Engineer: The target is a bacterial protein annotated with membrane fusogenic activity: MASVAEFIELRESIEALAGQITLSVKNKAVQDSKDRLEEANRKLETLKSMVASDVQVIVADRLSRQLTGLSAKVETMAAKKPARKTAAKKKEPGATG

The starting binder is a nanobody: QVQLQESGGGLVQAGGSLRLSCAASGSISSSDYMGWYRQAPGKQREFVAISSAGFTLYAGSVKGRFTISRDNAKNTVYLQMNSLEPEDTAVYYCNVIDDDDSYWGQGTQVTVSA

The two are predicted to dock like this:
Amino acid sequence: MASVAEFIELRESIEALAGQITLSVKNKAVQDSKDRLEEANRKLETLKSMVASDVQVIVADRLSRQLTGLSAKVETMAAKKPARKTAAKKKEPGATG
Amino acid sequence: QVQLQESGGGLVQAGGSLRLSCAASGSISSSDYMGWYRQAPGKQREFVAISSAGFTLYAGSVKGRFTISRDNAKNTVYLQMNSLEPEDTAVYYCNVIDDDDSYWGQGTQVTVSA
Repeated sequence: MASVAEFIELRESIEALAGQITLSVKNKAVQDSKDRLEEANRKLETLKSMVASDVQVIVADRLSRQLTGLSAKVETMAAKKPARKTAAKKKEPGATG
Repeated sequence: QVQLQESGGGLVQAGGSLRLSCAASGSISSSDYMGWYRQAPGKQREFVAISSAGFTLYAGSVKGRFTISRDNAKNTVYLQMNSLEPEDTAVYYCNVIDDDDSYWGQGTQVTVSA
């Protein structure tokens, strides 16, 4: 039986991953962004399976929408080709703020 | 402010189907949540299914057997319950969540006999 504490821990973990994905997209780190998004989506599925209250429904919906938005940003970033193959990793403005 | 009227409960044999309906009075936006919880005797109320624009969620125990749908023109949510099992026996409560509050119906009894 899942507890409210377990739900909260998962929510916080997903929120931390969402922040990390946001930074990874700004840094144009394609594989790191994809890896963190996959982990966040796995945790979201576990969190959805634990929903037992109205508050938890709202949280699951909010996190779902947040990760869908991040997924779109990761896809857009991953579709762009680097302008220079040999250049060191550059920090460019690429994410919306 | 929102009043809920459930219908469609009853007695059915295992393997059978029922369709629950819940009509809401008042203003309900497509972004508000409409759904179902249930409570069996001696157990805590448990989540069954909920629907909002762009978001639908089912409890694992009913996924694949139950389908939630809405008629926004009628402010009505439906729960189609197929492949019913005795463990589905409960009072089913309609639930609406808007920006400010959560509303509950009076419940409709569903009894699934072996």

Where do they meet?

Analyst: On a mostly helical stretch of the target from K48 to R65, with a loop at V51 to S53. The binder's Y37, N95 and S102 hydrogen-bond to target D54, and its Y33 to target D61. Its Y33, F47 and I50 gather around target V57. Numbering is sequential along each chain and follows no antibody scheme. All structures and outcomes here come from prediction rather than measurement.

Engineer: Call the running best the template. The first trial swaps binder F to D at position 55, in CDR2, and S to K at position 102, in CDR3. What happens?

Analyst: Predicted affinity decreases sharply. In the template, F55 rests on target A60, D61 and S64, and S102 bonds to target D54. The variant has no reliable pose. An acid beside target D61 may be repelled, but either swap could be responsible.

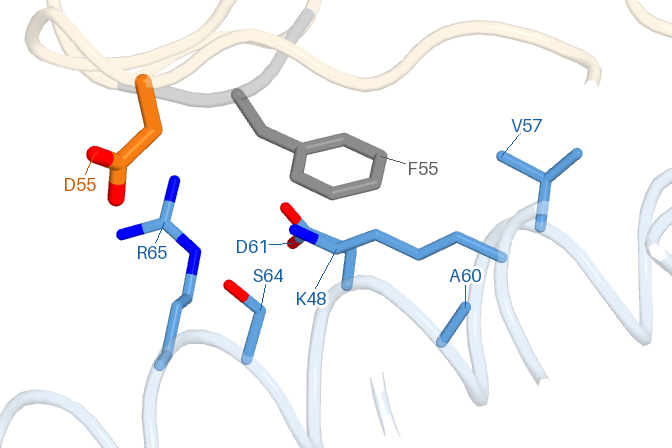
F to D at position 55, with the old side chain gray, the new one orange, and target residues including A60, D61 and S64 blue. These views use one predicted model apiece and draw its polar contacts as dashes; the text follows the consensus of the predictions, so the two can differ.

Engineer: And N to E at position 95, in CDR3?

Analyst: It ranks worse. The placement is uncertain, but an amide bonded to target D54 becomes a carboxylate, which would probably repel it.

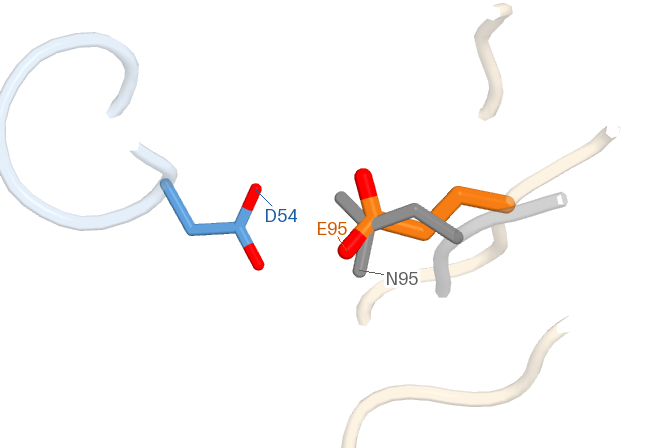
N to E at position 95, with target D54.

Engineer: T to I at position 56, in CDR2?

Analyst: The calculation disfavors it. Binder T56 has no consistent contact and the variant has no dependable pose, so contacts do not explain this.

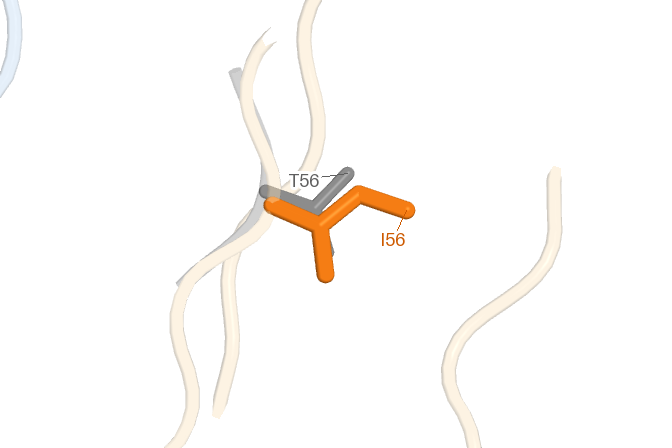
T to I at position 56, with no target residue near enough to draw.

Engineer: S to D at position 52, in CDR2, with S to F at position 102?

Analyst: Computed binding goes far down, with no clear pose. Binder S52 only grazes target R65, while phenylalanine cannot replace the bond from binder S102 to target D54. That loss may matter, as may extra acid near target D61.

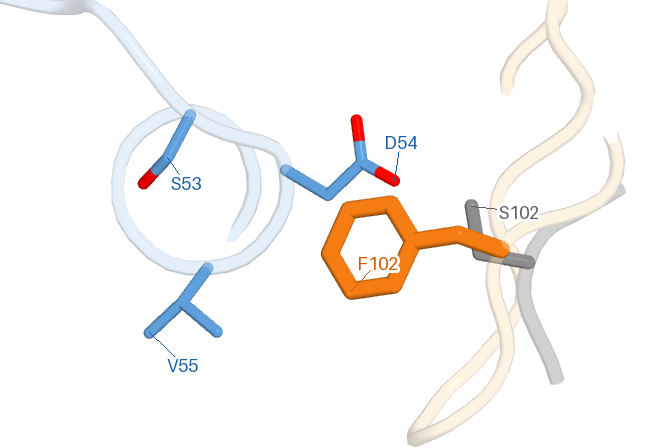
S to F at position 102, overlaid on the earlier pose, with target S53, D54 and V55.

Engineer: F to L at position 55 and L to V at position 57, both in CDR2?

Analyst: The pair ranks much lower and cannot be placed reliably. Binder L57 normally lies against target K48 and V51, and binder F55 against the helix. Shrinking both plausibly leaves that surface poorly covered.

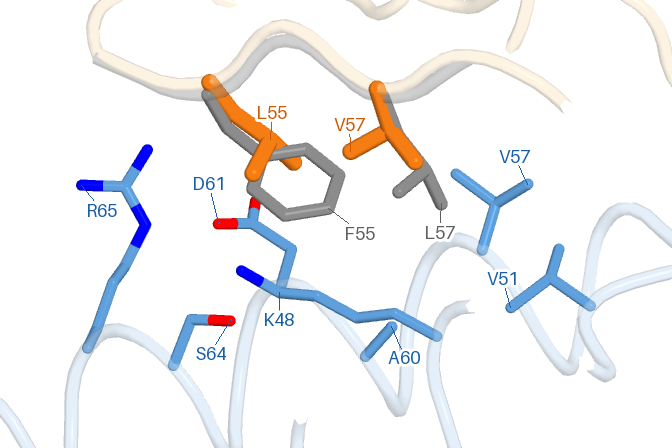
F to L at position 55 and L to V at position 57, overlaid on the earlier pose near target K48, V51, A60 and D61.

Engineer: A to E at position 53, in CDR2?

Analyst: Predicted affinity increases greatly, and this becomes the template. Both residues hydrogen-bond through their backbone to target R65. Glutamate may complement that arginine's charge, but no salt bridge appears, so the contacts leave the gain unexplained.

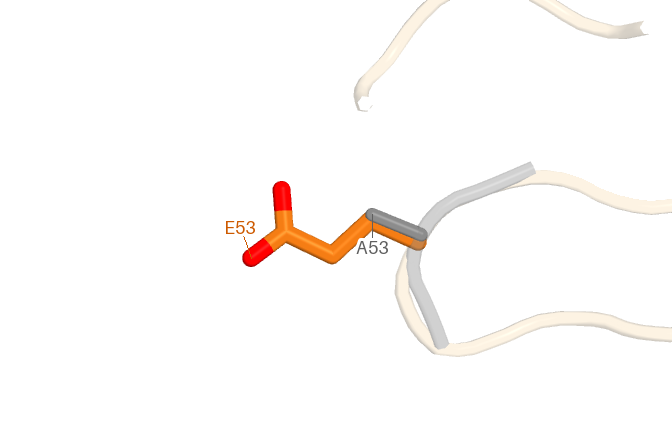
A to E at position 53, with no target residue drawn.

Engineer: S to R at position 52, with D to E at position 100, in CDR3?

Analyst: This ranks better, and both swaps carry forward. Where serine merely brushed target R65, binder R52 forms a salt bridge with target D61, despite the like charge of R65 nearby. Position 100 shows no stable contact either way in this trial. The bridge is the likelier cause, though it is not isolated.

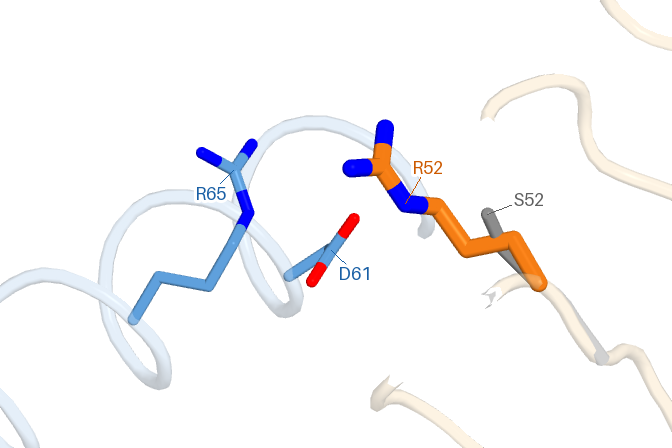
S to R at position 52, with target D61 and R65.

Engineer: Y to H at position 33, in CDR1?

Analyst: Computed binding goes down. Histidine keeps tyrosine's packing on target V57, I58 and D61 and its hydrogen bond to D61. Binder F47 gains contact with target A52, but binder Y37 and N95 each lose a bond to target D54, suggesting that the smaller ring shifts the fit.

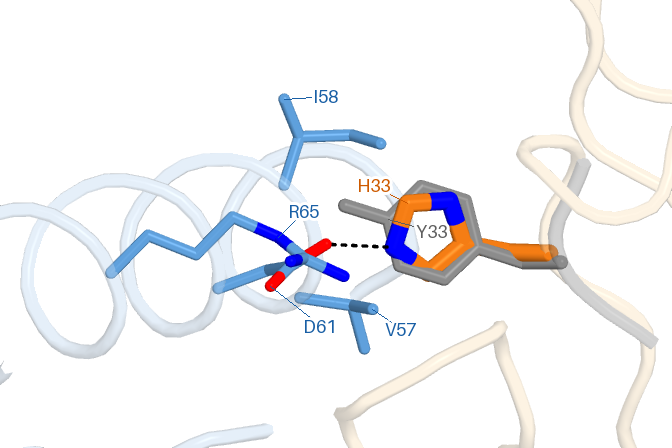
Y to H at position 33, with target V57, I58, D61 and R65.

Engineer: What about Y to W at position 33?

Analyst: It is strongly disfavored by the calculation. No trustworthy pose emerges, but the larger ring may not fit where tyrosine meets target V57, I58 and D61.

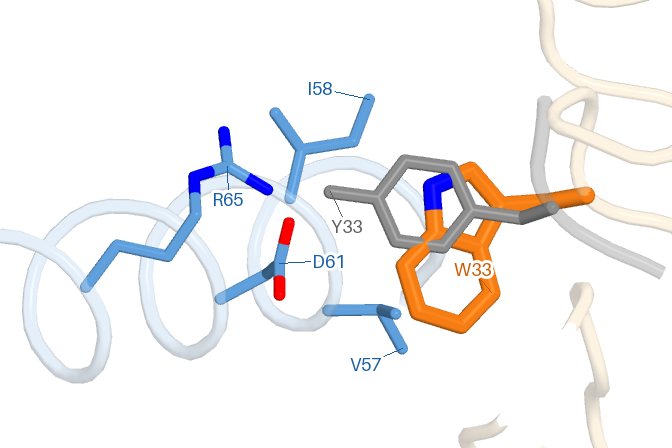
Y to W at position 33, beside target V57, I58, D61 and R65.

Engineer: F to K at position 55, with L to E at position 57?

Analyst: That ranks far worse, and its placement is unresolved. Two hydrophobic side chains that cover the target around A60 and V51 become charged, and charges are probably costly to bury there.

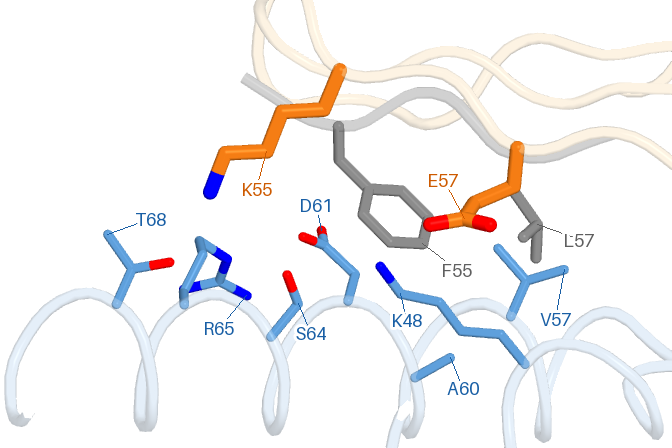
F to K at position 55 and L to E at position 57, overlaid on the earlier pose near target K48, A60, D61 and S64.

Engineer: F to Y at position 55, alone?

Analyst: Predicted affinity decreases steeply, and the pose becomes uncertain. Only a hydroxyl is added, which suggests that the spot against target A60, D61 and S64 lacks either room or a partner for it.

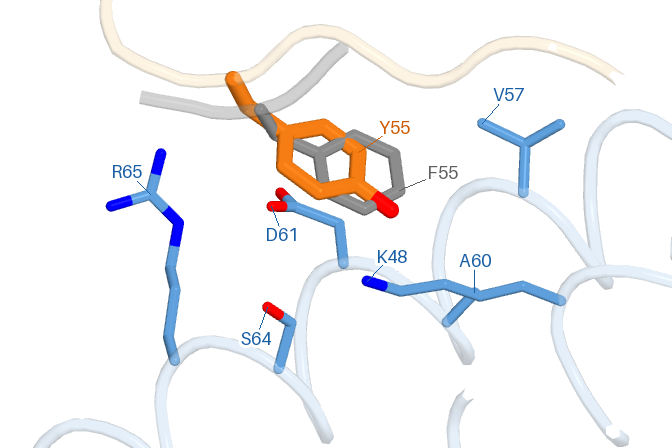
F to Y at position 55, near target A60, D61 and S64.

Engineer: Y to F at position 33?

Analyst: It ranks much lower. The ring still lies on target V57, I58 and D61, but its hydrogen bond to D61 disappears, as does the one from binder N95 to target D54. Packing alone seems insufficient here.

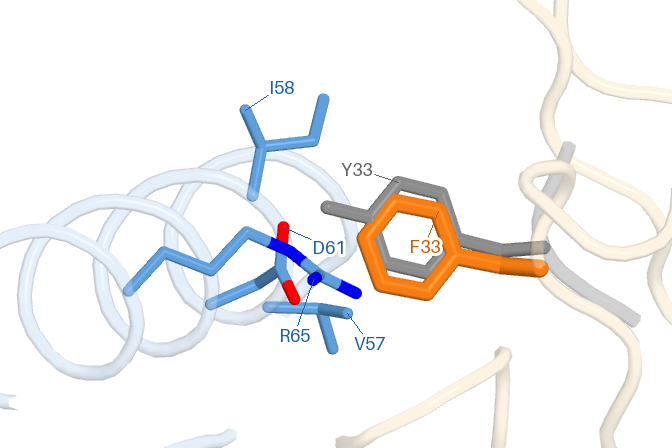
Y to F at position 33, with target V57, I58, D61 and R65.

Engineer: L to Y at position 57?

Analyst: Computed binding goes down a long way, leaving no dependable pose. A broad, rigid ring may fit poorly where leucine meets target K48 and V51.

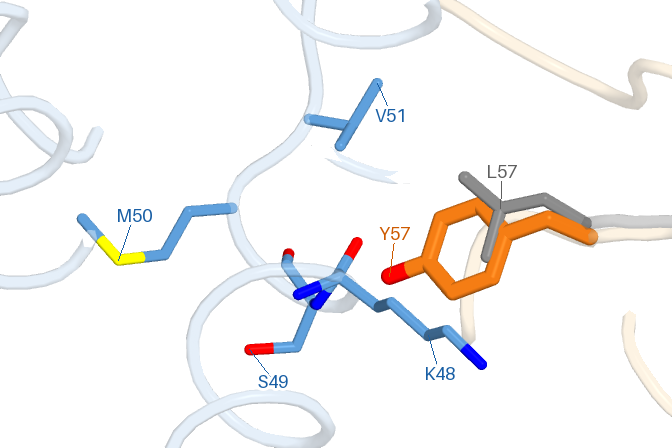
L to Y at position 57, overlaid on the earlier pose, with target K48, S49, M50 and V51.

Engineer: And L to F at position 57?

Analyst: The calculation heavily disfavors this too. The pose is again unclear, but since phenylalanine has no hydroxyl, aromatic shape or bulk is the likely problem beside target K48 and V51.

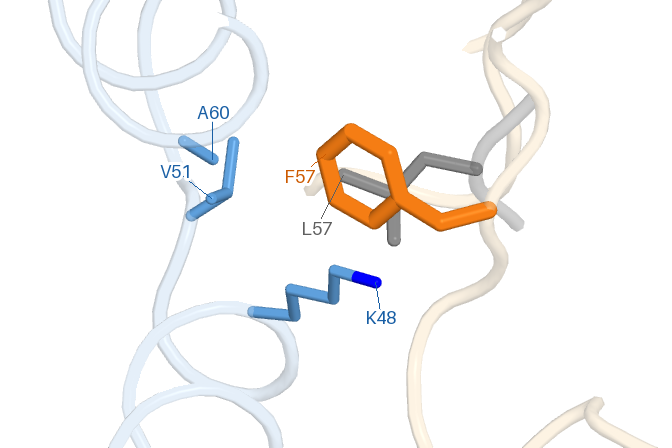
L to F at position 57, with target K48, V51 and A60.

Engineer: Y to V at position 33?

Analyst: It ranks far worse. Valine hardly reaches target V57 and D61, giving up tyrosine's packing and hydrogen bond. Binder Y37 and N95 also lose their bonds to target D54. New contacts appear, from the binder's S31 backbone to target R65, its Y37 ring to target D54 and its F47 to target A52, but they apparently cannot compensate.

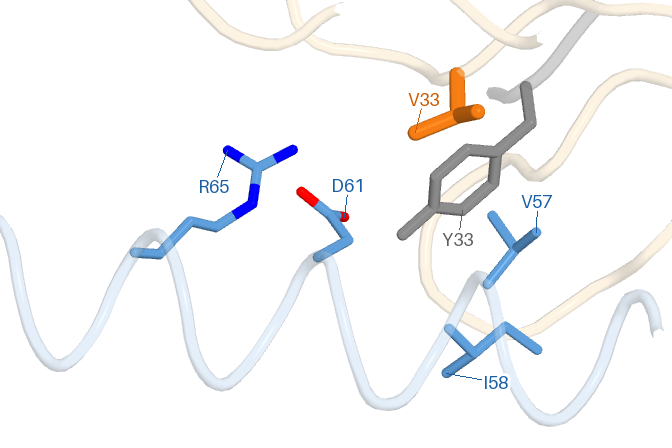
Y to V at position 33, beside target V57, I58, D61 and R65.

Engineer: R to S at position 52, with S to N at position 102?

Analyst: Predicted affinity decreases greatly, with no settled pose. Serine cannot keep the salt bridge to target D61, and asparagine may disturb the hydrogen bond to target D54. Their shares cannot be separated.

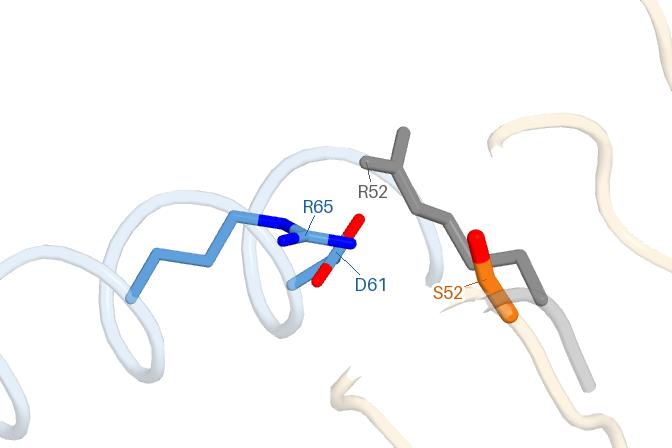
R to S at position 52, with target D61 and R65.

Engineer: F to D at position 55, with I to V at position 97, in CDR3?

Analyst: This ranks much lower and has no reliable placement. Aspartate again replaces the ring beside target D61, while valine shortens a side chain resting on target D54. Either could contribute.

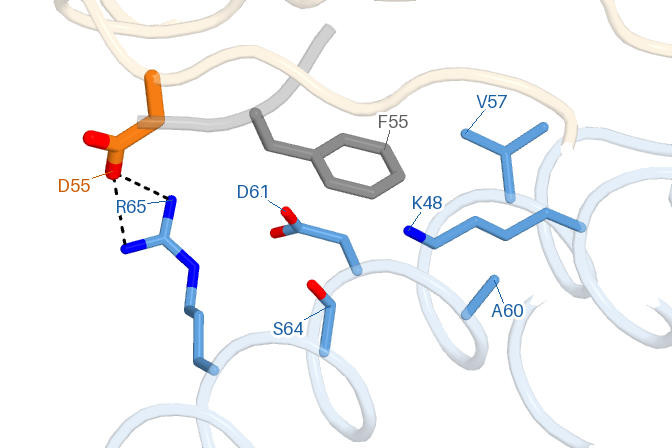
F to D at position 55, near target A60, D61 and S64.

Engineer: D to K at position 98, in CDR3?

Analyst: Computed binding goes up, and the swap joins the template. Neither residue contacts the target consistently, yet the binder's Y37, F47 and I97 gain packing on target D54, A52 and V57, respectively. The effect looks indirect, perhaps through loop shape or less negative charge near an acidic site.

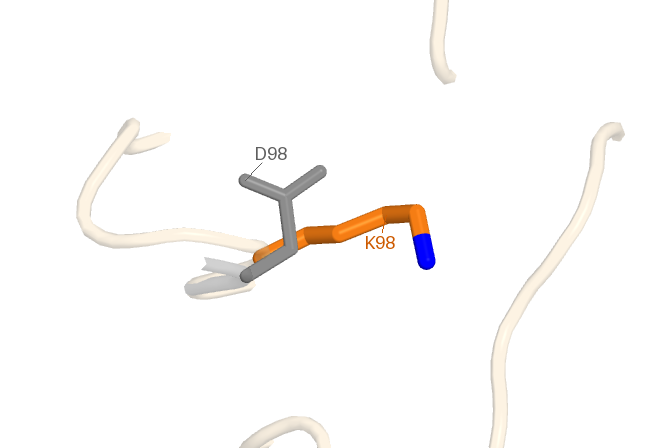
D to K at position 98, with no target residue near enough to draw.

Engineer: Which design ranks highest overall?

Analyst: The one with S to R at position 52, A to E at position 53, D to K at position 98 and D to E at position 100. It ranks far better than the start and has a confidently predicted interface: QVQLQESGGGLVQAGGSLRLSCAASGSISSSDYMGWYRQAPGKQREFVAISREGFTLYAGSVKGRFTISRDNAKNTVYLQMNSLEPEDTAVYYCNVIKDEDSYWGQGTQVTVSA

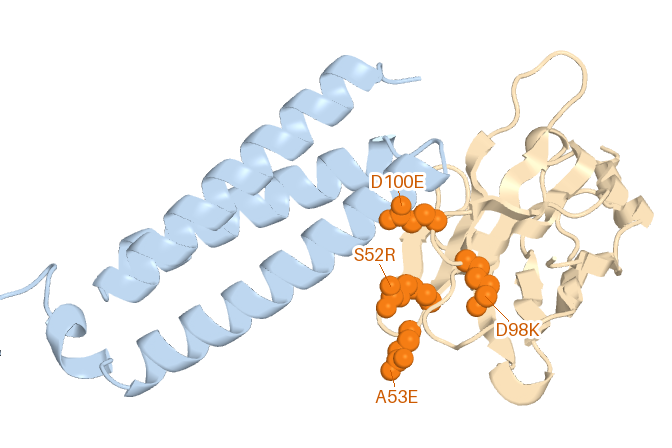
The whole final complex, with the target pale blue, the binder pale orange and the changed side chains as orange spheres.

Engineer: What does this target want from a binder?

Analyst: The predictions favor polar partners for two target aspartates, with closely fitted packing around them. Target D54 takes hydrogen bonds from binder Y37, N95 and S102. Target D61 takes a salt bridge from binder R52 and a hydrogen bond from binder Y33, where both ring size and hydroxyl seem to matter.

For packing, the binder's F47, I50 and I97 surround target V57, with phenylalanine favored at binder position 55 and leucine at 57. Glutamate at binder position 53 and lysine at 98 are each favored, although neither has a steady contact in the final model. Binder E100 rests on target I58 there, but its own contribution is unknown.

The calculation argues against an acid at binder position 95, isoleucine at 56, tyrosine at 55, phenylalanine or tyrosine at 57, and every replacement tried at 33. Smaller or charged residues at 55 and 57, and replacements at 102, also rank far lower, though that evidence comes only from paired swaps.